# Sequence changes in a minibinder against shikimate kinase

The target was shikimate kinase from Bacteroidota.

Target sequence: MRYFLIGFMGCGKSTIGKKLAKKIGYSFIDLDRYIESKLYKTILEIFNEKGEAEFRLIETKYLKEVSLFEDIVISTGGGTPCFFENLDLMKSSGKVIYLHLEHQALVNRLLNSKRYDRPLLEKLNRDDLDIFVSNKMSEREAFYEQAHIKISALSIDIDELATKIL

Starting binder sequence: SEEEEEEDERFKEILRELIKRAEKLQKREREGEEISEKEMSSFLSEVIKHLDKIRESPYLSDEVFKLIRQLLFLIFSG

Structure prediction before any mutation:
């Protein structure tokens, strides 16, 4: 069986993923670390050298690879579910667990397009910041909510989670 | 102007520091550490505060735009 953990930065995907894998006798992989080990570069270095579009192609390639492993818990990057057919791949090859946190309201405030209304953002917002930020937020929640299981990351009981997924 | 260029350099320093902090938070979580809701909320609030001030600046260098993209990539895309 395969379990995919999705959610925003700081929701505990790797922390909870490692504990879950240990509890159920599974292996654990962090997709971003897997990519970095294959390419000998950090994900930030890959992004800076190749841009987001190429990073997302690389991410999808390695997601397909780890989706063939058995008895594994996989933590994904915050953007992984939002691109290509990645979410559908994860749902068809295993179970998707969404870990959500209250700090998403602060994330929404950060991503709100109204913050980019000021006249001095024209150079900032057209091709780089505004498009990148707006697309991520307007679509991200819709992808996360399609998970098979949604749990609050604030007080996860690993024993209860393991019982629920078995 | 000199004031604009000095403020632009200050933005670069702040953004580089925020990027280091984002990378460290990500590494801590990958290593199994629990990041408290309070610490994460404080970090994100600080990012919002600085980005709001940067958006008010009449002059932003290409490097500031690059650093913002890096910071947001780390925060939202992994």
């Amino acid at each position: 069986m395969r379990y995919f953990l999705i959610g925003f930065m700081g929701c505990g995907k790797s922390t909870i993923g490692k504990k879950l894998a240990k509890k159920i006798g599974y292996s654990f992989i962090d997709l971003d670390r897997y990519i970095e080990s294959k390419l000998y570069k950090t994900i930030l270095e890959i992004f800076n050298e190749k841009g987001e579009a190429e990073f997302r192609l690389i991410e999808t390639k390695y997601l397909k690879e780890v989706s063939l492993f058995e008895d594994i818990v996989i933590s994904t990057g915050g953007g992984t579910p939002c691109f290509f057919e990645n979410l559908d791949l994860m749902k068809s090859s295993g179970k998707v667990i969404y870990l959500h946190l209250e700090h998403q309201a602060l994330v929404n405030r950060l991503l709100n397009s109204k913050r980019y209304d000021r006249p001095l953002l024209e150079k900032l917002n057209r091709d780089d910041l505004d498009i990148f930020v707006s697309n991520k937020m307007s679509e991200r929640e819709a992808f996360y909510e399609q998970a098979h299981i949604k749990i609050s990351a604030l007080s996860i009981d690993i024993d209860e989670l393991a019982t629920k997924i078995l | 102007s000199e004031e604009e260029e000095e403020e632009d350099e200050r933005f670069k320093e702040i953004l580089r520091e925020l990027i280091k902090r984002a990378e460290k938070l990500q590494k801590r979580e990958r290593e199994g550490e629990e990041i408290s809701e309070k610490e994460m909320s404080s970090f994100l609030s600080e990012v919002i505060k600085h980005l709001d001030k940067i958006r008010e600046s009449p002059y932003l260098s290409d490097e500031v735009f690059k650093l913002i993209r890096q910071l947001l990539f780390l925060i939202f895309s992994g």

All structures and binding outcomes were computed predictions, not measurements.

## 1. E37D

E37D, in binder helix 2, was predicted to be neutral. Aspartate kept the hydrogen bond to the backbone of target His103 and added one to its side chain, but still placed a negative charge beside target Glu102.

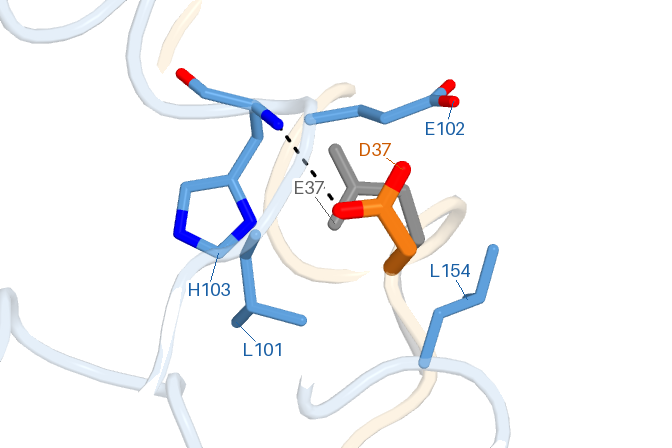
E37D, with the old side chain in gray, the new one in orange, and target Glu102, His103 and Leu154 in blue. Dashes in these pictures mark polar contacts in a single prediction; only those that persist from model to model count as bonds in the text.

## 2. E29D

E29D, in helix 1, left predicted binding essentially unchanged. Glu29 had hydrogen-bonded to the backbone of target Gly10, Gly12 and Lys13. The shorter aspartate bonded only to Gly12, suggesting that partial engagement of this glycine-rich loop sufficed.

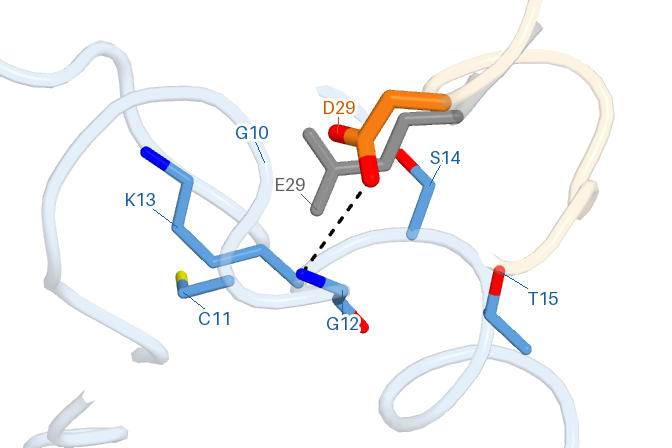
E29D beside target Gly10, Gly12 and Lys13.

## 3. E37K + F73V

E37K + F73V was strongly disfavored by the calculation. In the incumbent, Glu37 lay near target Glu102, while Phe73, in helix 3, rested against target Ile43, Leu44, Phe47 and Phe55. The candidate could not be placed reliably on the target. Lost hydrophobic packing was a plausible cause, but the two changes were not separated.

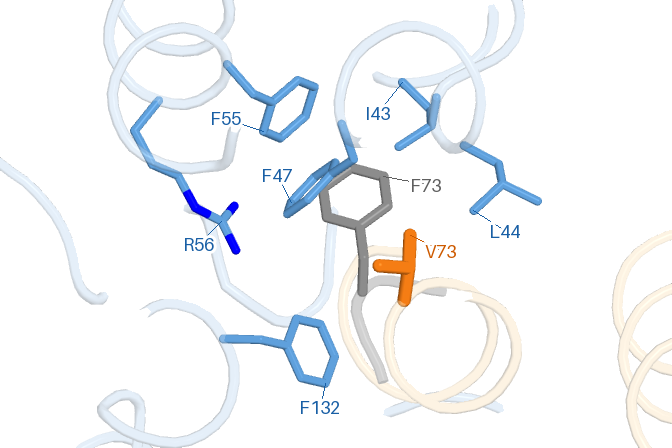
F73V with target Ile43, Leu44, Phe47 and Phe55.

## 4. S57A

The calculation was indifferent to S57A. Neither serine nor alanine at this binder loop position made a persistent contact with the target.

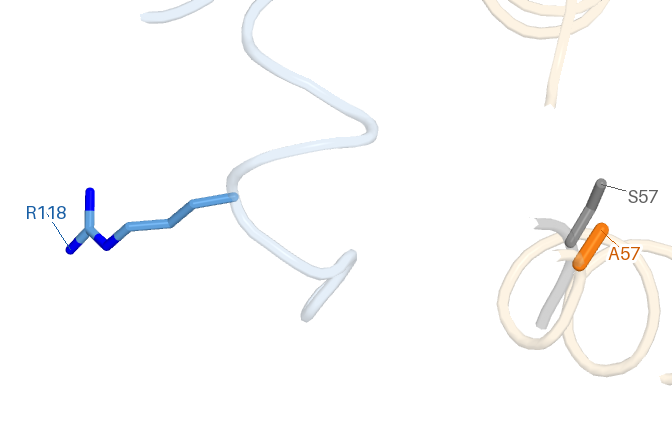
S57A with target Arg118.

## 5. I48A + F65I

I48A + F65I was predicted to be neutral. In helix 2, Ala48 lost target Leu106 but retained Leu110. In helix 3, Ile65 met target Lys123 and Leu124 as phenylalanine had, so both sites appeared to tolerate smaller nonpolar residues.

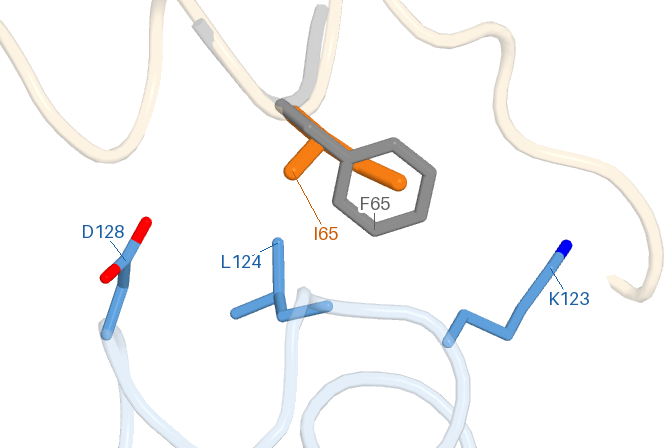
F65I beside target Lys123 and Leu124.

## 6. E34Q

With E34Q, the modelled interface neither improved nor deteriorated. This binder loop residue gave up a salt bridge to target Lys19 and only grazed Thr15, implying that the ion pair contributed little.

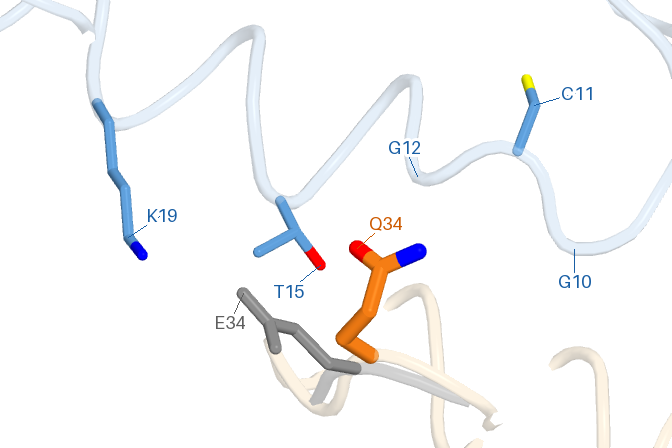
E34Q with target Thr15 and Lys19.

## 7. E31Q + F65E

E31Q + F65E had no appreciable effect on predicted binding. Binder residue 31, in helix 1, only brushed target Lys18 before and after. Glu65 kept contact with target Leu124 but not Lys123, again suggesting that an aromatic ring was unnecessary there.

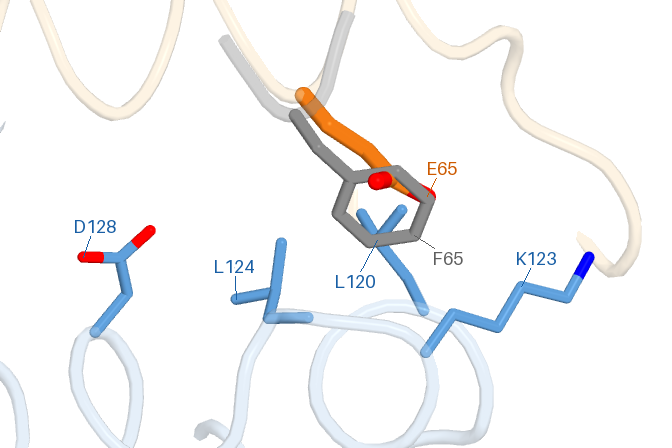
F65E with target Lys123 and Leu124.

## 8. S57F + S77W

S57F + S77W was predicted to impair binding. Binder residue 57 still made no lasting contact. In helix 3, Trp77 lost serine's hydrogen bonds to target Arg56 and Gly79, instead bonding to Asp32 and Gly78 and lying against Ile43 and Phe55. The bulky ring may have suited this partly charged pocket poorly, although its effect was not isolated.

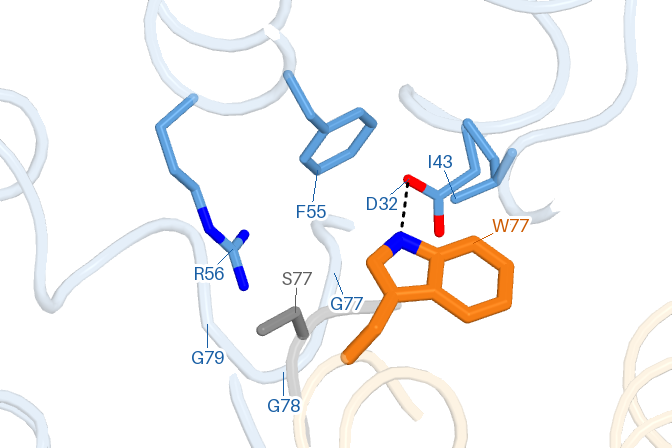
S77W among target Asp32, Ile43, Phe55 and Arg56.

## 9. R69E

The charge reversal R69E, in helix 3, was neutral in the calculation. The salt bridge to target Asp128 disappeared while packing against target Phe47 persisted, so the positive charge seemed dispensable.

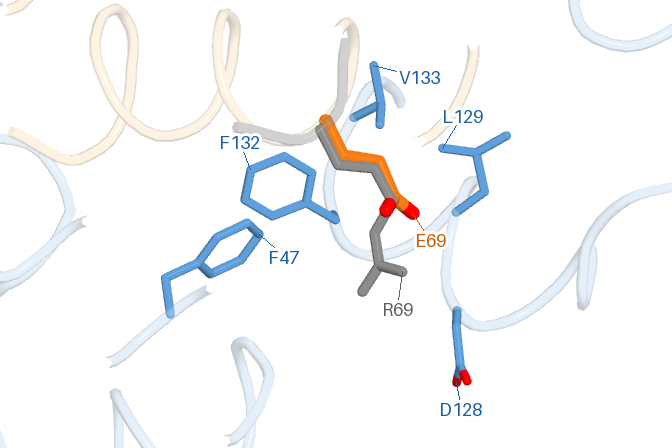
R69E with target Phe47 and Asp128.

## 10. F73I

F73I was predicted to be severely deleterious. Without the ring that had covered target Ile43, Leu44, Phe47 and Phe55, no dependable binding arrangement emerged. A smaller, β-branched side chain probably could not fill this hydrophobic patch, which would also fit the valine in candidate 3.

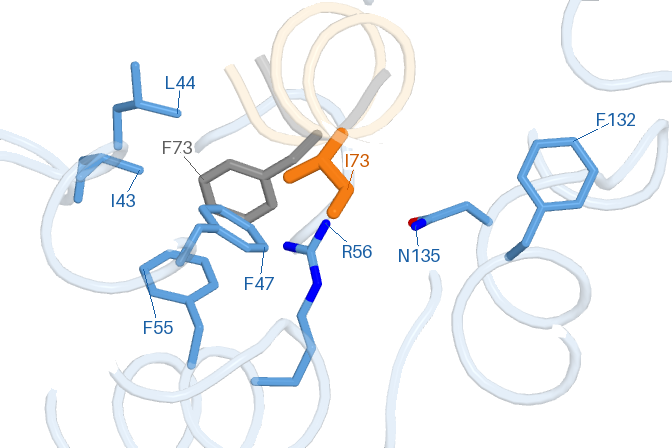
F73I with target Ile43, Leu44, Phe47 and Phe55.

## 11. S45E + G78S

The modelled interface improved with S45E + G78S, and this candidate became the incumbent. In helix 2, Glu45 lay against target Leu106, which serine had scarcely reached. At the binder's C terminus, Ser78 replaced glycine's glancing contacts with a backbone hydrogen bond to target Gly78. Binder Phe73 also gained contact with target Phe132. Longer reach at position 45 or a less flexible terminus could have been responsible.

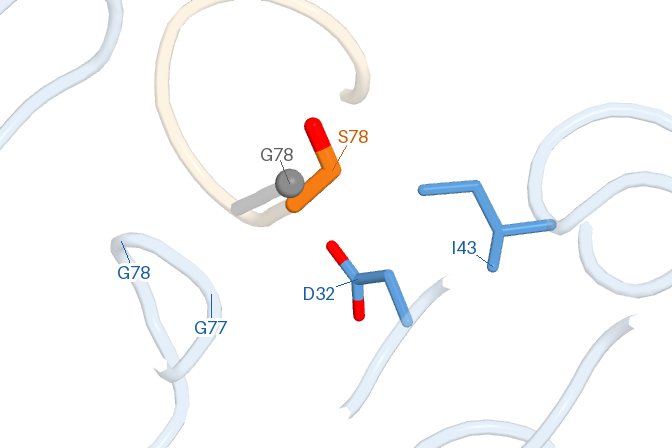
Binder change G78S with target Asp32, Ile43, Gly77 and Gly78.

## 12. E29F

E29F was predicted to weaken binding. Phenylalanine lay against target Met9 and Gly10 but lost the hydrogen bonds to the backbone of Gly10, Gly12 and Lys13. Together with the tolerated aspartate, this suggested that the loop preferred a carboxylate, as expected where backbone amides cluster.

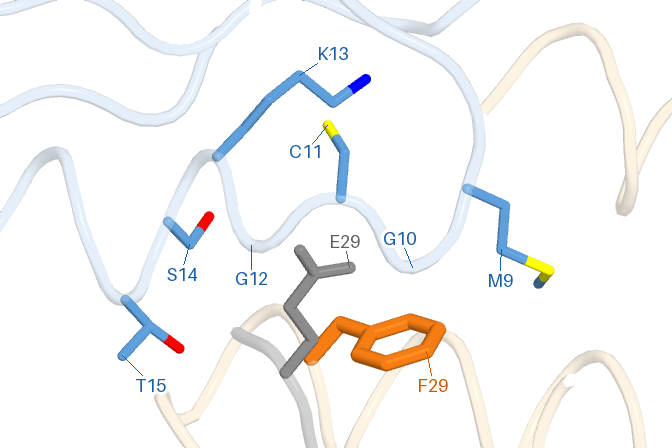
E29F beside target Met9, Gly10, Gly12 and Lys13.

## 13. S77Q

S77Q was predicted to strengthen binding and was carried forward. Serine had hydrogen-bonded to target Arg56. Glutamine kept that partner, added bonds to target Asp32, Glu59 and the Gly78 backbone, and nestled against Ile43 and Phe55. Neighboring binder Phe76 also settled against target Gly78 and Gly79. An uncharged amide both donates and accepts hydrogen bonds, which probably suited a pocket lined with both charges.

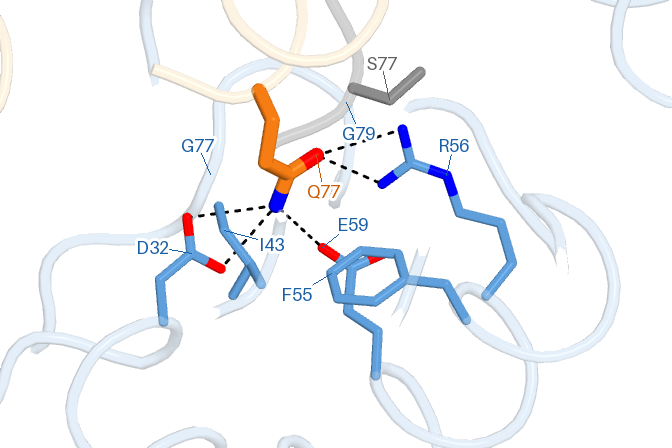
S77Q among target Asp32, Ile43, Phe55, Arg56 and Glu59.

## 14. R30Y + R55M

Relative to the new incumbent, R30Y + R55M was predicted to be neutral. In helix 1, Tyr30 exchanged salt bridges with target Asp30 and Glu36 for packing against Lys18 and Asp30, and removed a positive charge near target Arg33. In helix 2, Met55 lost the hydrogen bond to the target Arg115 backbone, kept Tyr116 and gained Arg118 and Leu121. Gains and losses may have cancelled.

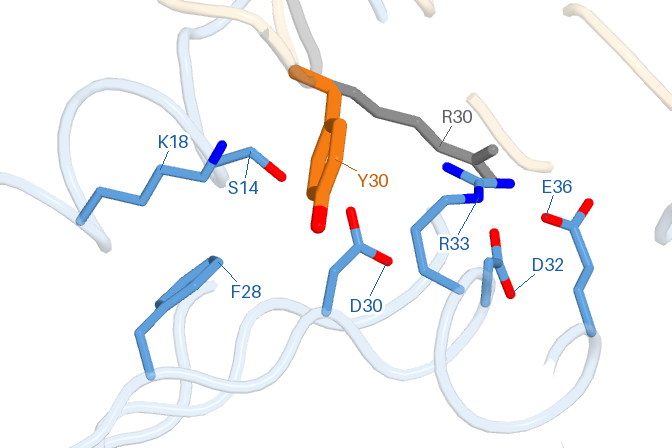
R30Y with target Lys18, Asp30, Arg33 and Glu36.

## 15. G32V

G32V, in a binder loop, was neither favored nor disfavored by the calculation. Glycine's backbone hydrogen bond to target Thr15 gave way to valine packing against Thr15 and Lys18, apparently an even exchange.

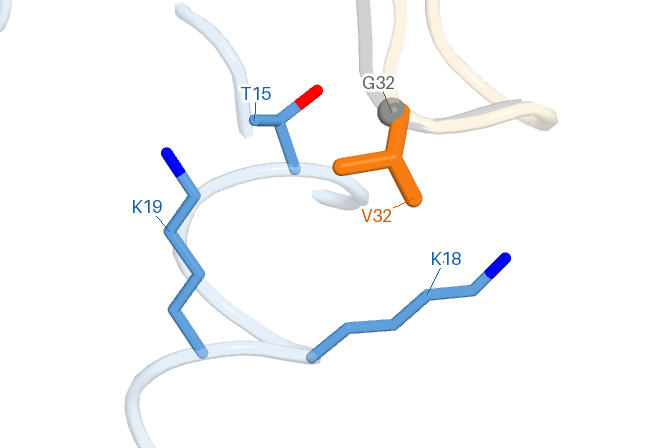
G32V beside target Thr15 and Lys18.

## 16. E33I + Q77S

The modelled interface deteriorated with E33I + Q77S. Binder loop residue 33 only skimmed target Thr15 in either form. Ser77 retained the bond to target Arg56 but lost glutamine's other partners, including Asp32 and Glu59. Because this reversed the single change of candidate 13, it was the likelier cause.

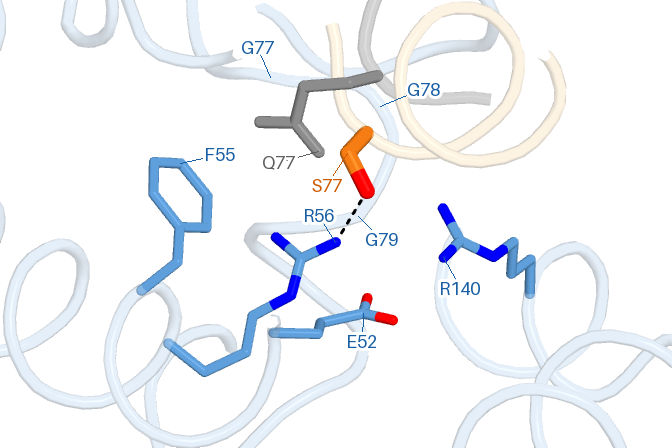
Q77S with target Phe55, Arg56 and Gly78.

## 17. F43I + E45R

F43I + E45R, both in helix 2, was predicted to impair binding greatly. Ile43 lost phenylalanine's marginal contact with target Met9, and Arg45 hardly reached target Leu106, where glutamate had rested. Binder Glu29, Arg55 and Phe76 also lost some packing. These modest differences did not explain so large an effect or show which change caused it.

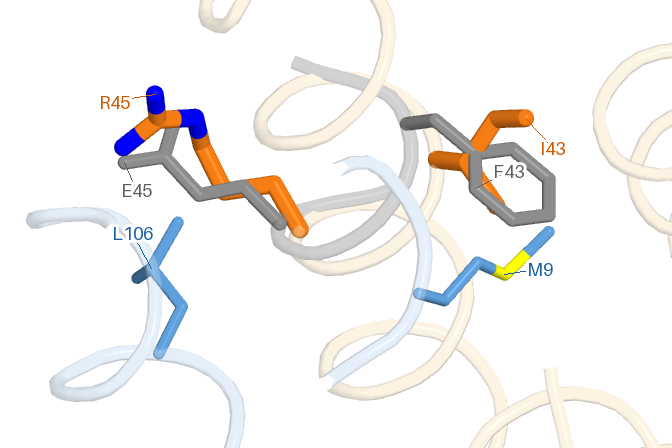
F43I + E45R with target Met9 and Leu106.

## 18. Q77R

The calculation strongly disfavored Q77R. Arginine formed salt bridges with target Asp32 and Glu59 and still lay against Ile43 and Phe55, but the hydrogen bond to target Arg56 was replaced by a close approach of like charges. Repulsion or crowding may have outweighed the new ion pairs. Tryptophan at this position had also lost the Arg56 bond.

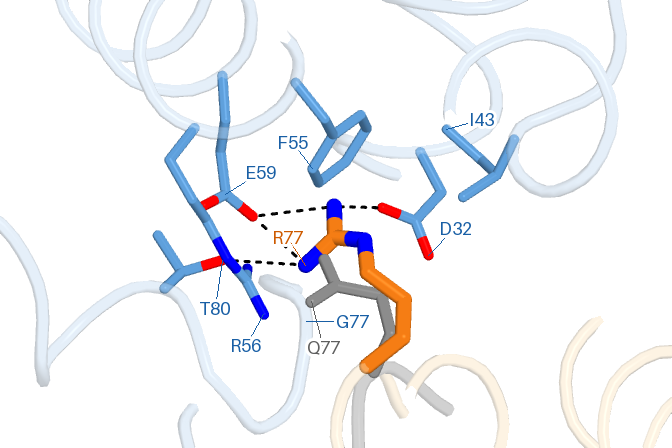
Q77R among target Asp32, Arg56, Glu59 and Thr80.

## Final design and target preferences

Candidate 13, carrying S45E + S77Q + G78S, was the best design and was strongly favored over the start, with a confidently predicted interface.

Final binder sequence: SEEEEEEDERFKEILRELIKRAEKLQKREREGEEISEKEMSSFLEEVIKHLDKIRESPYLSDEVFKLIRQLLFLIFQS

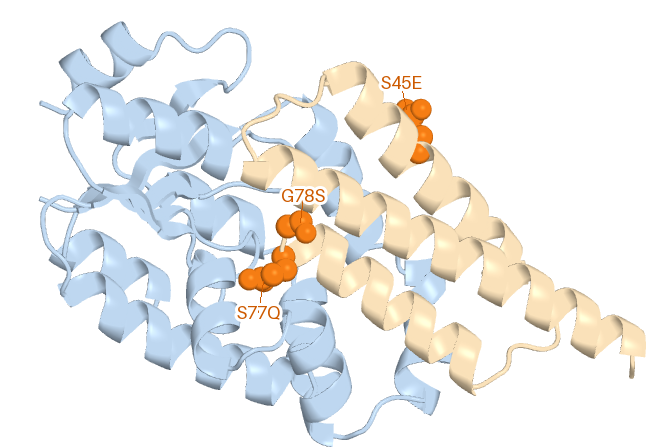
The final complex, with the target in pale blue, the binder in pale orange and side chains differing from the start as orange spheres.

The predictions favored an aromatic ring at binder position 73 against target Ile43, Leu44, Phe47 and Phe55, and an uncharged glutamine at 77 linking target Asp32, Arg56 and Glu59. They also favored an acidic residue at 29, facing the glycine-rich loop, and Glu45 with Ser78, supported only as a pair. Binder Met40, Leu44 and Phe76 supplied further hydrophobic contacts but were never varied.

The calculations argued against smaller branched residues at 73, arginine at 77 and phenylalanine at 29, as well as the combinations S57F + S77W and F43I + E45R. Position 65 tolerated both nonpolar and acidic side chains, and the salt bridges made by binder positions 30, 34 and 69 appeared replaceable.